# Mutating a minibinder against an archaeal tRNA methyltransferase

A proline marks the start of a loop between two strands at this site on the archaeal tRNA (cytidine(56)-2'-O)-methyltransferase, with valines, isoleucines and charged residues nearby. All structures and binding outcomes here are computed rather than measured.

Target sequence: MVVEVLRLGHRGDRDKRISTHVALTARALGADKIIFTTEDEHVENSVKKVVESWGGNFEFVVEKHWRKYIREFKKRGIVVHLTMYGANINEIMPEIREISRDKDILVIVGAEKVPKEVYELADYNVSVGNQPHSEVAALAIFLDRLFEGKTLYRDFEDAKIKIVPSKDGKVVIREKQNK

Starting binder: QIEIEIDPNGEFSEEYLERYSDEFLERLYRGAREQYDRKMRRVEEGGDGSEDDRKIAAILQRLMARIEAILRRRRQ

The two are predicted to dock like this:
Amino acid sequence: MVVEVLRLGHRGDRDKRISTHVALTARALGADKIIFTTEDEHVENSVKKVVESWGGNFEFVVEKHWRKYIREFKKRGIVVHLTMYGANINEIMPEIREISRDKDILVIVGAEKVPKEVYELADYNVSVGNQPHSEVAALAIFLDRLFEGKTLYRDFEDAKIKIVPSKDGKVVIREKQNK
Amino acid sequence: QIEIEIDPNGEFSEEYLERYSDEFLERLYRGAREQYDRKMRRVEEGGDGSEDDRKIAAILQRLMARIEAILRRRRQ
Repeated sequence: MVVEVLRLGHRGDRDKRISTHVALTARALGADKIIFTTEDEHVENSVKKVVESWGGNFEFVVEKHWRKYIREFKKRGIVVHLTMYGANINEIMPEIREISRDKDILVIVGAEKVPKEVYELADYNVSVGNQPHSEVAALAIFLDRLFEGKTLYRDFEDAKIKIVPSKDGKVVIREKQNK
Repeated sequence: QIEIEIDPNGEFSEEYLERYSDEFLERLYRGAREQYDRKMRRVEEGGDGSEDDRKIAAILQRLMARIEAILRRRRQ
């Protein structure tokens, strides 16, 4: 199973923080790829620095033709659109987990005003509750439910920085560059 | 070369070490030992900050002991 995240509606300086947070949340919680529809060097560099220091093979991709990308993705997987107007995650997640055994998943987040077409292209429109919050929170809860909390224990063997959990301070392992 | 940043009052979860590979645990052990030796040399010299160096050395010693226990068990 490959899990990809597509954020629609990135707008330059307005969205640098939120797009970075979506990408880092996607990486931390088990997604393999983040896809944006516009280029942003600051966001890309921030994500690449995290991957370099914290490890893994997380991909950063810009795909301007997102409608075509979604249609092609549906040939190998399911498309889940996170929207406060969707079906309740508590009710639909068991079905999504069952299907995901044999298929890849594309999670669509972002843009306060997504085109109606996104609802039609998605196989599932899923709400993480019906209260306003953030796309980062929606993504985090969806991924955690999909992976049943297992990604919160993730270790990236190639990481230059690793945290050993501690109750009363920090324990940080840093691997220095060799010659 | 591994450097370990530890608060002097830190306590770590030993169960998280179980998730690391033998190769990484061996590198971590060597880094901890080198750092422990440096801390203990400072303690023996009697400079200011010896109390924190003693606390960190004790944490590093527990880390090394836990790594040894994990590696020994995995060879059985």

The binder has 76 residues, so residues numbered above 150 belong to the target. Its first strand pairs with the target strand bearing Val172 and Arg174, its following loop passes Pro165, and its first two helices reach Tyr153 and Ile173. Each mutant is built from the running best, initially this starting design.

## Methionine in place of Phe12

If methionine in place of Phe12 were the only change, would binding stay the same?

Prediction: Yes, roughly.

Both side chains rest against target Val164, suggesting that either hydrophobic group serves in this loop. Elsewhere, Glu3 gains a salt bridge to Lys176, while Ser13 loses its backbone hydrogen bond with Pro165. The starting design stays.

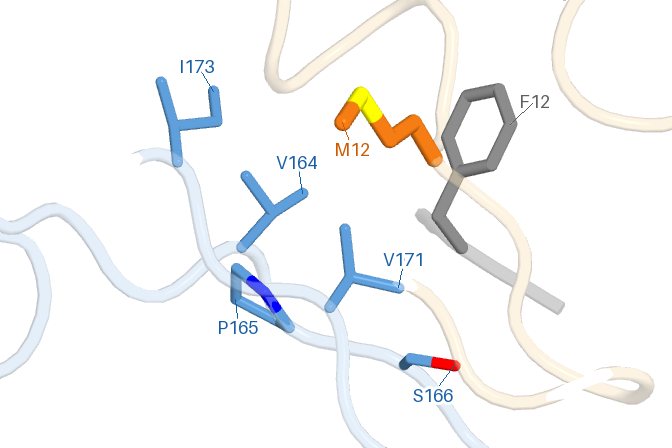
Methionine in place of Phe12, with the old side chain gray, the new one orange and target residues, including Val164 and Pro165, blue. These views use one predicted model apiece and draw its polar contacts as dashes; a bond that most other predictions lack is treated as absent in the text.

## Alanine in place of Glu5, aspartate in place of Glu11, tyrosine in place of Phe12, phenylalanine in place of Leu28

Do these four mutations add up to a gain or a loss for binding?

Prediction: Seemingly a large loss.

The mutant has no reliable placement on the target and is dropped. Alanine cannot make Glu5's salt bridges to Lys170 and Arg174. However, the loop residues facing Ser166 and Val164 also change, as does the helix residue against Ile173, so no single mutation can be blamed.

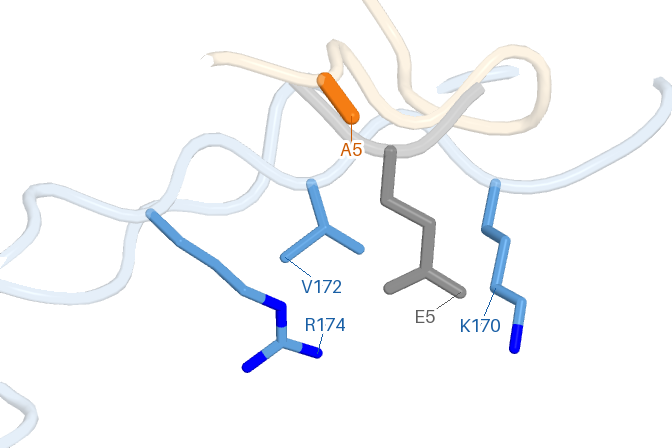
Alanine in place of Glu5, overlaid on the earlier pose beside target Lys170, Val172 and Arg174.

## Leucine in place of Glu3

Is leucine in place of Glu3 tolerated without loss of affinity?

Prediction: No, affinity falls sharply.

Glu3, in the binder's strand, makes a backbone hydrogen bond with target Arg174. Leucine could in principle do likewise, so that contact does not explain why the mutant finds no dependable pose. An acid may simply suit the neighborhood of Arg174 and Lys176. Glu3 stays.

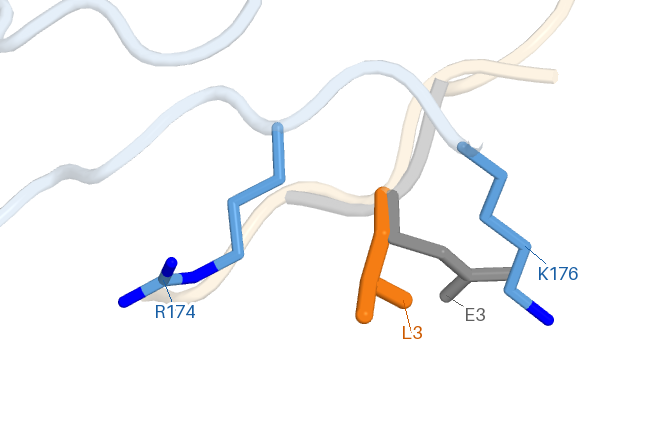
Leucine in place of Glu3, near target Arg174 and Lys176.

## Asparagine in place of Glu11

With asparagine in place of Glu11, which binds more strongly, the mutant or the running best?

Prediction: The mutant appears stronger.

Glu11 holds a negative charge close to target Asp168. Asparagine keeps the hydrogen bond to Ser166, adds a backbone bond with Lys167 and nestles against Asp168. Glu3 also gains a salt bridge to Lys176. A shorter, neutral side chain probably lets the two loops settle together. This mutant becomes the running best.

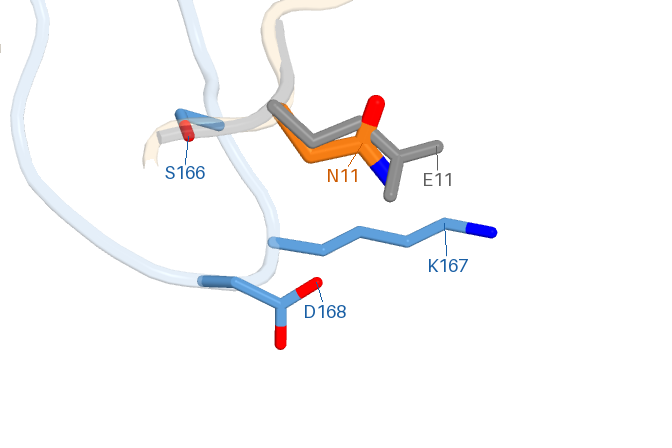
Asparagine in place of Glu11, beside target Ser166, Lys167 and Asp168.

## Glutamate in place of Asn11, asparagine in place of Arg19, leucine in place of Tyr20, methionine in place of Gln35

For binding, is this combination an improvement or a regression?

Prediction: A regression.

Position 11 gives up its contacts with target Lys167 and Asp168, and position 19 leaves Tyr153. Leu20 only grazes Asp155, whereas tyrosine lies against Asp155, Lys162 and Ile173. Neither residue at position 35 holds a lasting target contact. Undoing the earlier gain at position 11 plausibly contributes, but the effects cannot be separated. None of the four is kept.

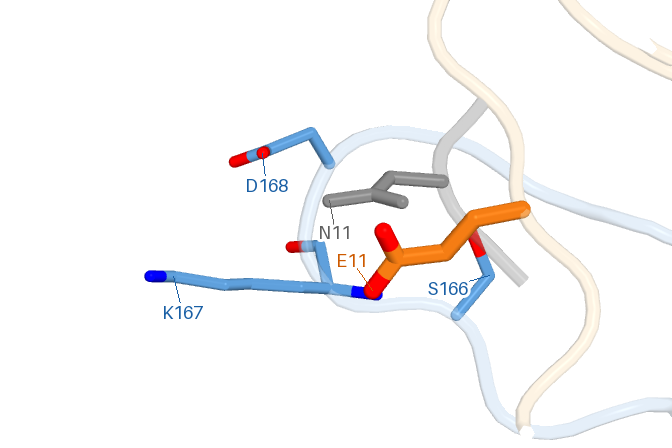
Glutamate in place of Asn11, beside target Ser166, Lys167 and Asp168.

## Glutamate in place of Tyr20

With glutamate in place of Tyr20 as the only difference, would binding hold steady?

Prediction: No, it would drop steeply.

Glutamate forms a salt bridge with target Lys162, but brings like charge near Asp155 and forfeits the ring's packing. Ile2 and Asn11 lose contacts too. This patch seems to need a broad, uncharged surface more than an ion pair, and Tyr20 stays.

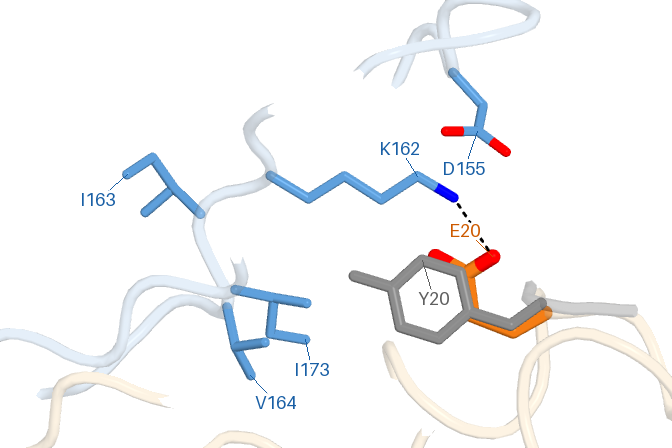
Glutamate in place of Tyr20, among target Asp155, Lys162 and Ile173.

## Alanine in place of Ile4

Would you call alanine in place of Ile4 a gain or a loss for binding?

Prediction: Seemingly a heavy loss.

Ile4 only brushes target Val171 and Val172, yet without it no convincing complex emerges. Such light contact hardly explains the result. Isoleucine's branched, hydrophobic side chain favors strands and may keep this one in shape for pairing. It is retained.

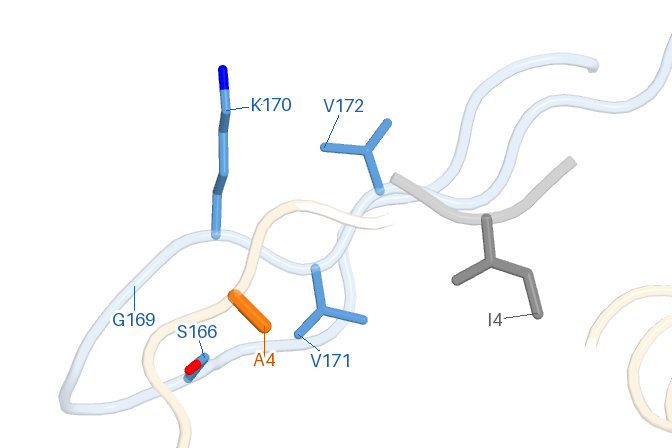
Alanine in place of Ile4, overlaid on the earlier pose near target Val171 and Val172.

## Histidine in place of Asn11

Can the binder take histidine in place of Asn11 without losing affinity?

Prediction: No, affinity declines.

Histidine preserves the hydrogen bond to target Ser166 but loses the backbone bond with Lys167 and the packing against Asp168. Since both histidine and glutamate trail asparagine, compact shape probably matters here, beyond avoiding negative charge. Asn11 stays.

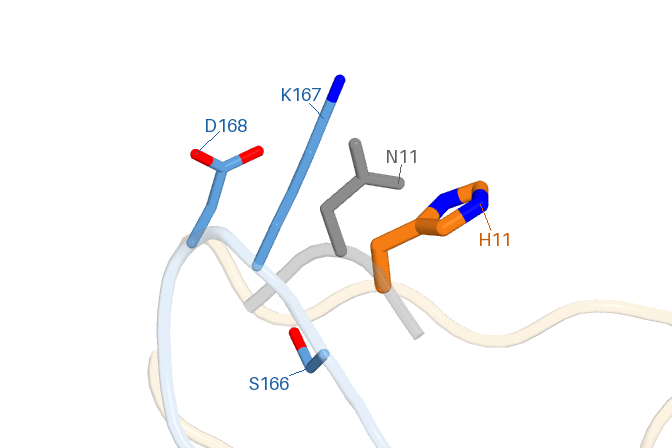
Histidine in place of Asn11, beside target Ser166, Lys167 and Asp168.

## Threonine in place of Ile6

Rank threonine in place of Ile6 against the running best: which binds more strongly?

Prediction: The running best, by a wide margin.

Ile6 lightly touches target Lys170 and Val171. Threonine packs against Val171 and hydrogen bonds to the backbone of Lys170, so the contacts do not account for the decline. The strand may depend on isoleucine's larger hydrophobic bulk, and Ile6 is kept.

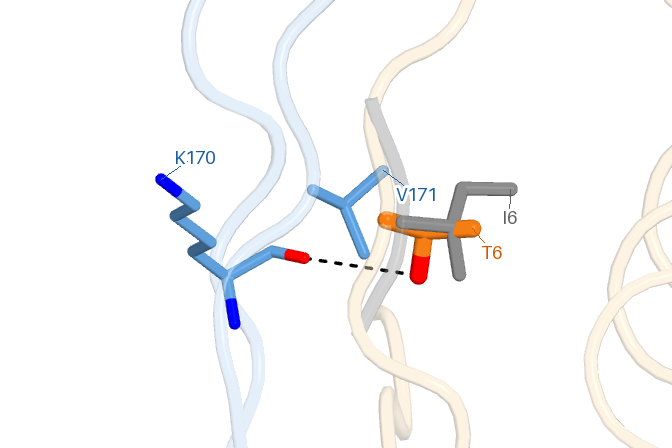
Threonine in place of Ile6, beside target Lys170 and Val171.

## Arginine in place of Glu5

Does arginine in place of Glu5 improve binding or set it back?

Prediction: It sets binding back.

The strand's backbone bond with target Val172 survives, but the salt bridges to Lys170 and Arg174 vanish, and positive charge now sits near Arg174. Gly10 and Asn11 gain backbone bonds with Asp168, apparently too little compensation. This basic patch seems to prefer an acid, and Glu5 stays.

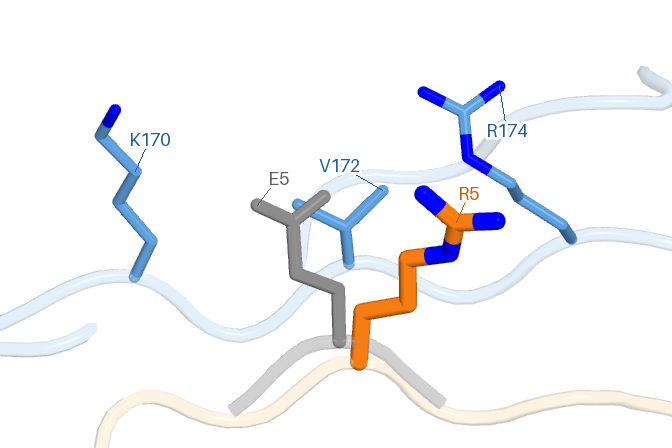
Arginine in place of Glu5, beside target Lys170, Val172 and Arg174.

## Asparagine in place of Arg19

If asparagine in place of Arg19 were the sole change, would binding remain the same?

Prediction: No, it would increase greatly.

Arg19, in the first helix, leans on target Tyr153. Asparagine only skims Tyr153 and Asp155, while the binder's Tyr16 now packs against Tyr153. The shorter side chain may make room for the two rings to meet. Glu3 loses its bridge to Lys176, yet this becomes the running best. The earlier combination containing Asn19 thus concealed a favorable mutation.

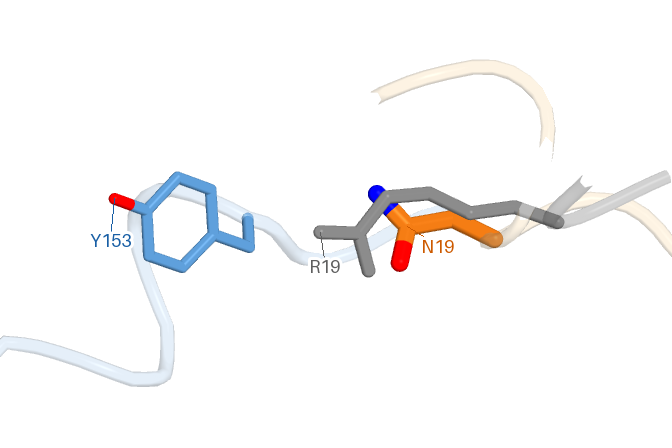
Asparagine in place of Arg19, near target Tyr153.

## Lysine in place of Ile4

In your view, is lysine in place of Ile4 a gain or a loss for binding?

Prediction: Seemingly a large loss.

The light touch on target Val171 and Val172 gives way to an uncertain pose. Lysine is long and charged, alanine is small, and both fare poorly, which points to a need for hydrophobic bulk or branching. Ile4 stays.

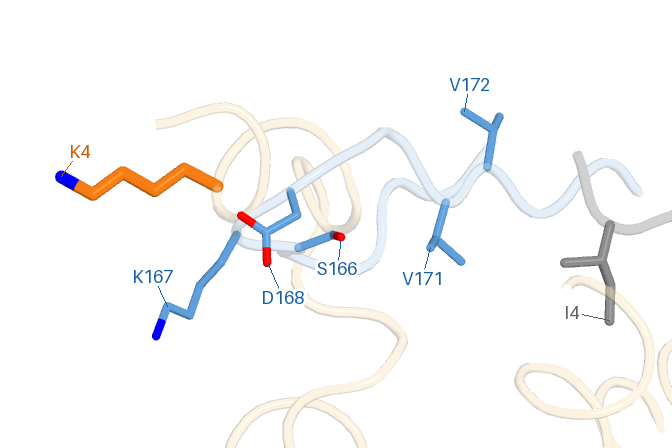
Lysine in place of Ile4, overlaid on the earlier pose near target Val171 and Val172.

## Threonine in place of Ile2, leucine in place of Glu5, histidine in place of Asp7, tyrosine in place of Asn9

Are these four mutations tolerated without loss of affinity?

Prediction: No, much affinity is lost.

In the running best, Ile2 lies against target Ile173 and Glu175, Glu5 bridges Lys170 and Arg174, Asp7 hydrogen bonds with Lys170, and Asn9 grazes Asp168 and Gly169. The mutant cannot be placed with confidence and is set aside. With changes all along the strand and loop, the cause remains open.

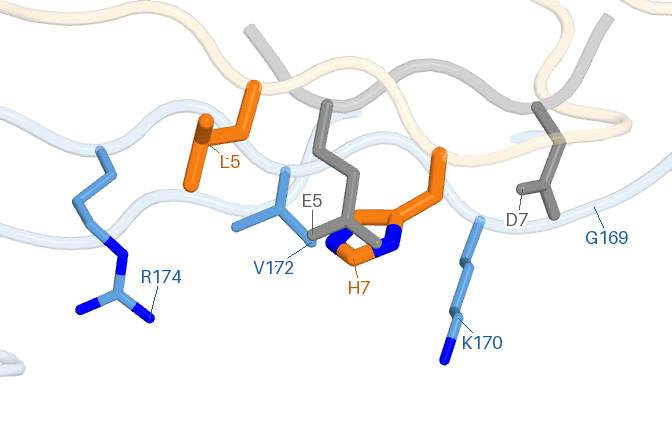
Leucine in place of Glu5 and histidine in place of Asp7, near target Gly169, Lys170, Val172 and Arg174.

## Asparagine in place of Ile2

Which binds more strongly, the running best or a mutant with asparagine in place of Ile2?

Prediction: The running best, by far.

Ile2 covers target Ile173 and Glu175 near the tip of the strand. Asparagine is polar and less suited to strands, and the mutant has no trustworthy pose. Hydrophobic packing probably secures this end, so Ile2 is kept.

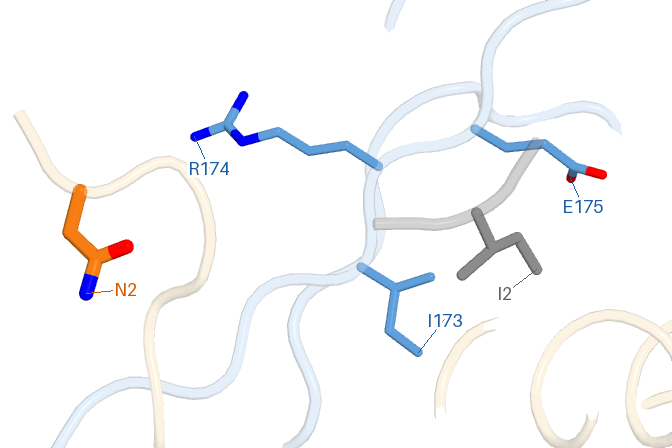
Asparagine in place of Ile2, overlaid on the earlier pose beside target Ile173, Arg174 and Glu175.

## Serine in place of Asp7, alanine in place of Gly10, methionine in place of Phe12, alanine in place of Arg66

In terms of binding, is this mutant an improvement or a regression?

Prediction: An improvement.

Ser7 keeps the hydrogen bonds to target Lys170 and the contact with Gly169, while Ala10 brushes more of that loop than glycine does. Met12 trades packing on Val164 for a hydrogen bond to Ser166, and the binder's Leu17 takes over at Val164. Asn11 adds contacts with Lys167 and Asp168, though Ile6 loses its packing on Val171. Position 66 has no lasting target contact either way.

The loops may fit more closely, but no one mutation earns the credit, and Met12 alone made little difference in the starting design. All four are carried forward.

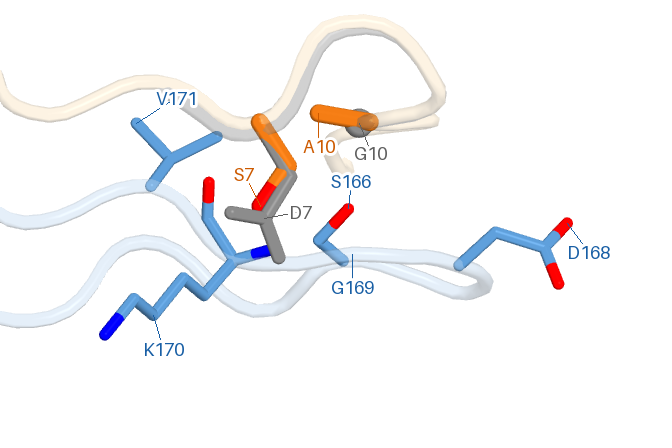
Serine in place of Asp7 and alanine in place of Gly10, near target Ser166, Asp168, Gly169 and Lys170.

## The overall best design

This last mutant is the overall best. It carries Ser7, Ala10, Asn11, Met12, Asn19 and Ala66, has a confidently modelled interface, and is predicted to bind far better than the start.

Final binder: QIEIEISPNANMSEEYLENYSDEFLERLYRGAREQYDRKMRRVEEGGDGSEDDRKIAAILQRLMAAIEAILRRRRQ

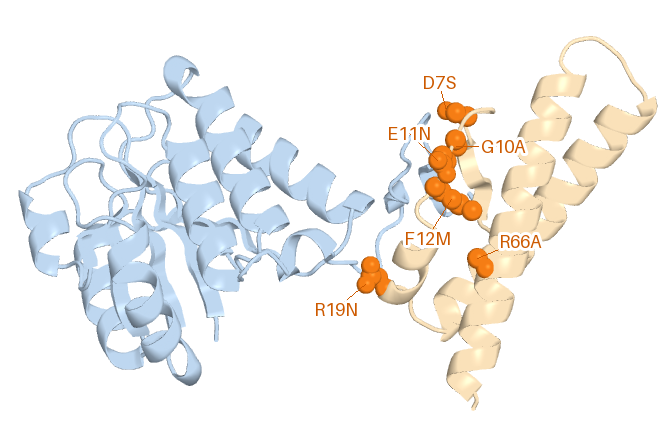
The final complex, with the target pale blue, the binder pale orange and side chains that differ from the start as orange spheres.

## What this target wants from a binder

The predictions favor a strand that pairs with the target's backbone from Lys170 to Lys176, with isoleucines at binder positions 2, 4 and 6 and glutamates at 3 and 5. Glu5 meets the positive charges of Lys170 and Arg174.

Beyond the strand, they favor compact, neutral asparagine at 11 against the target loop, aromatic Tyr20 over Asp155 and Lys162, and a short side chain at 19, where asparagine accompanies Tyr16 packing on Tyr153. Phe24 and Leu28 cover Ile173 and Arg27 pairs with Glu175, though none of these three is tested alone. Position 12 accepts phenylalanine or methionine.

The modelled outcomes argue against small or polar replacements for the strand's isoleucines, leucine at 3, positive charge at 5, glutamate or histidine at 11, and trading the ring at 20 for an acid.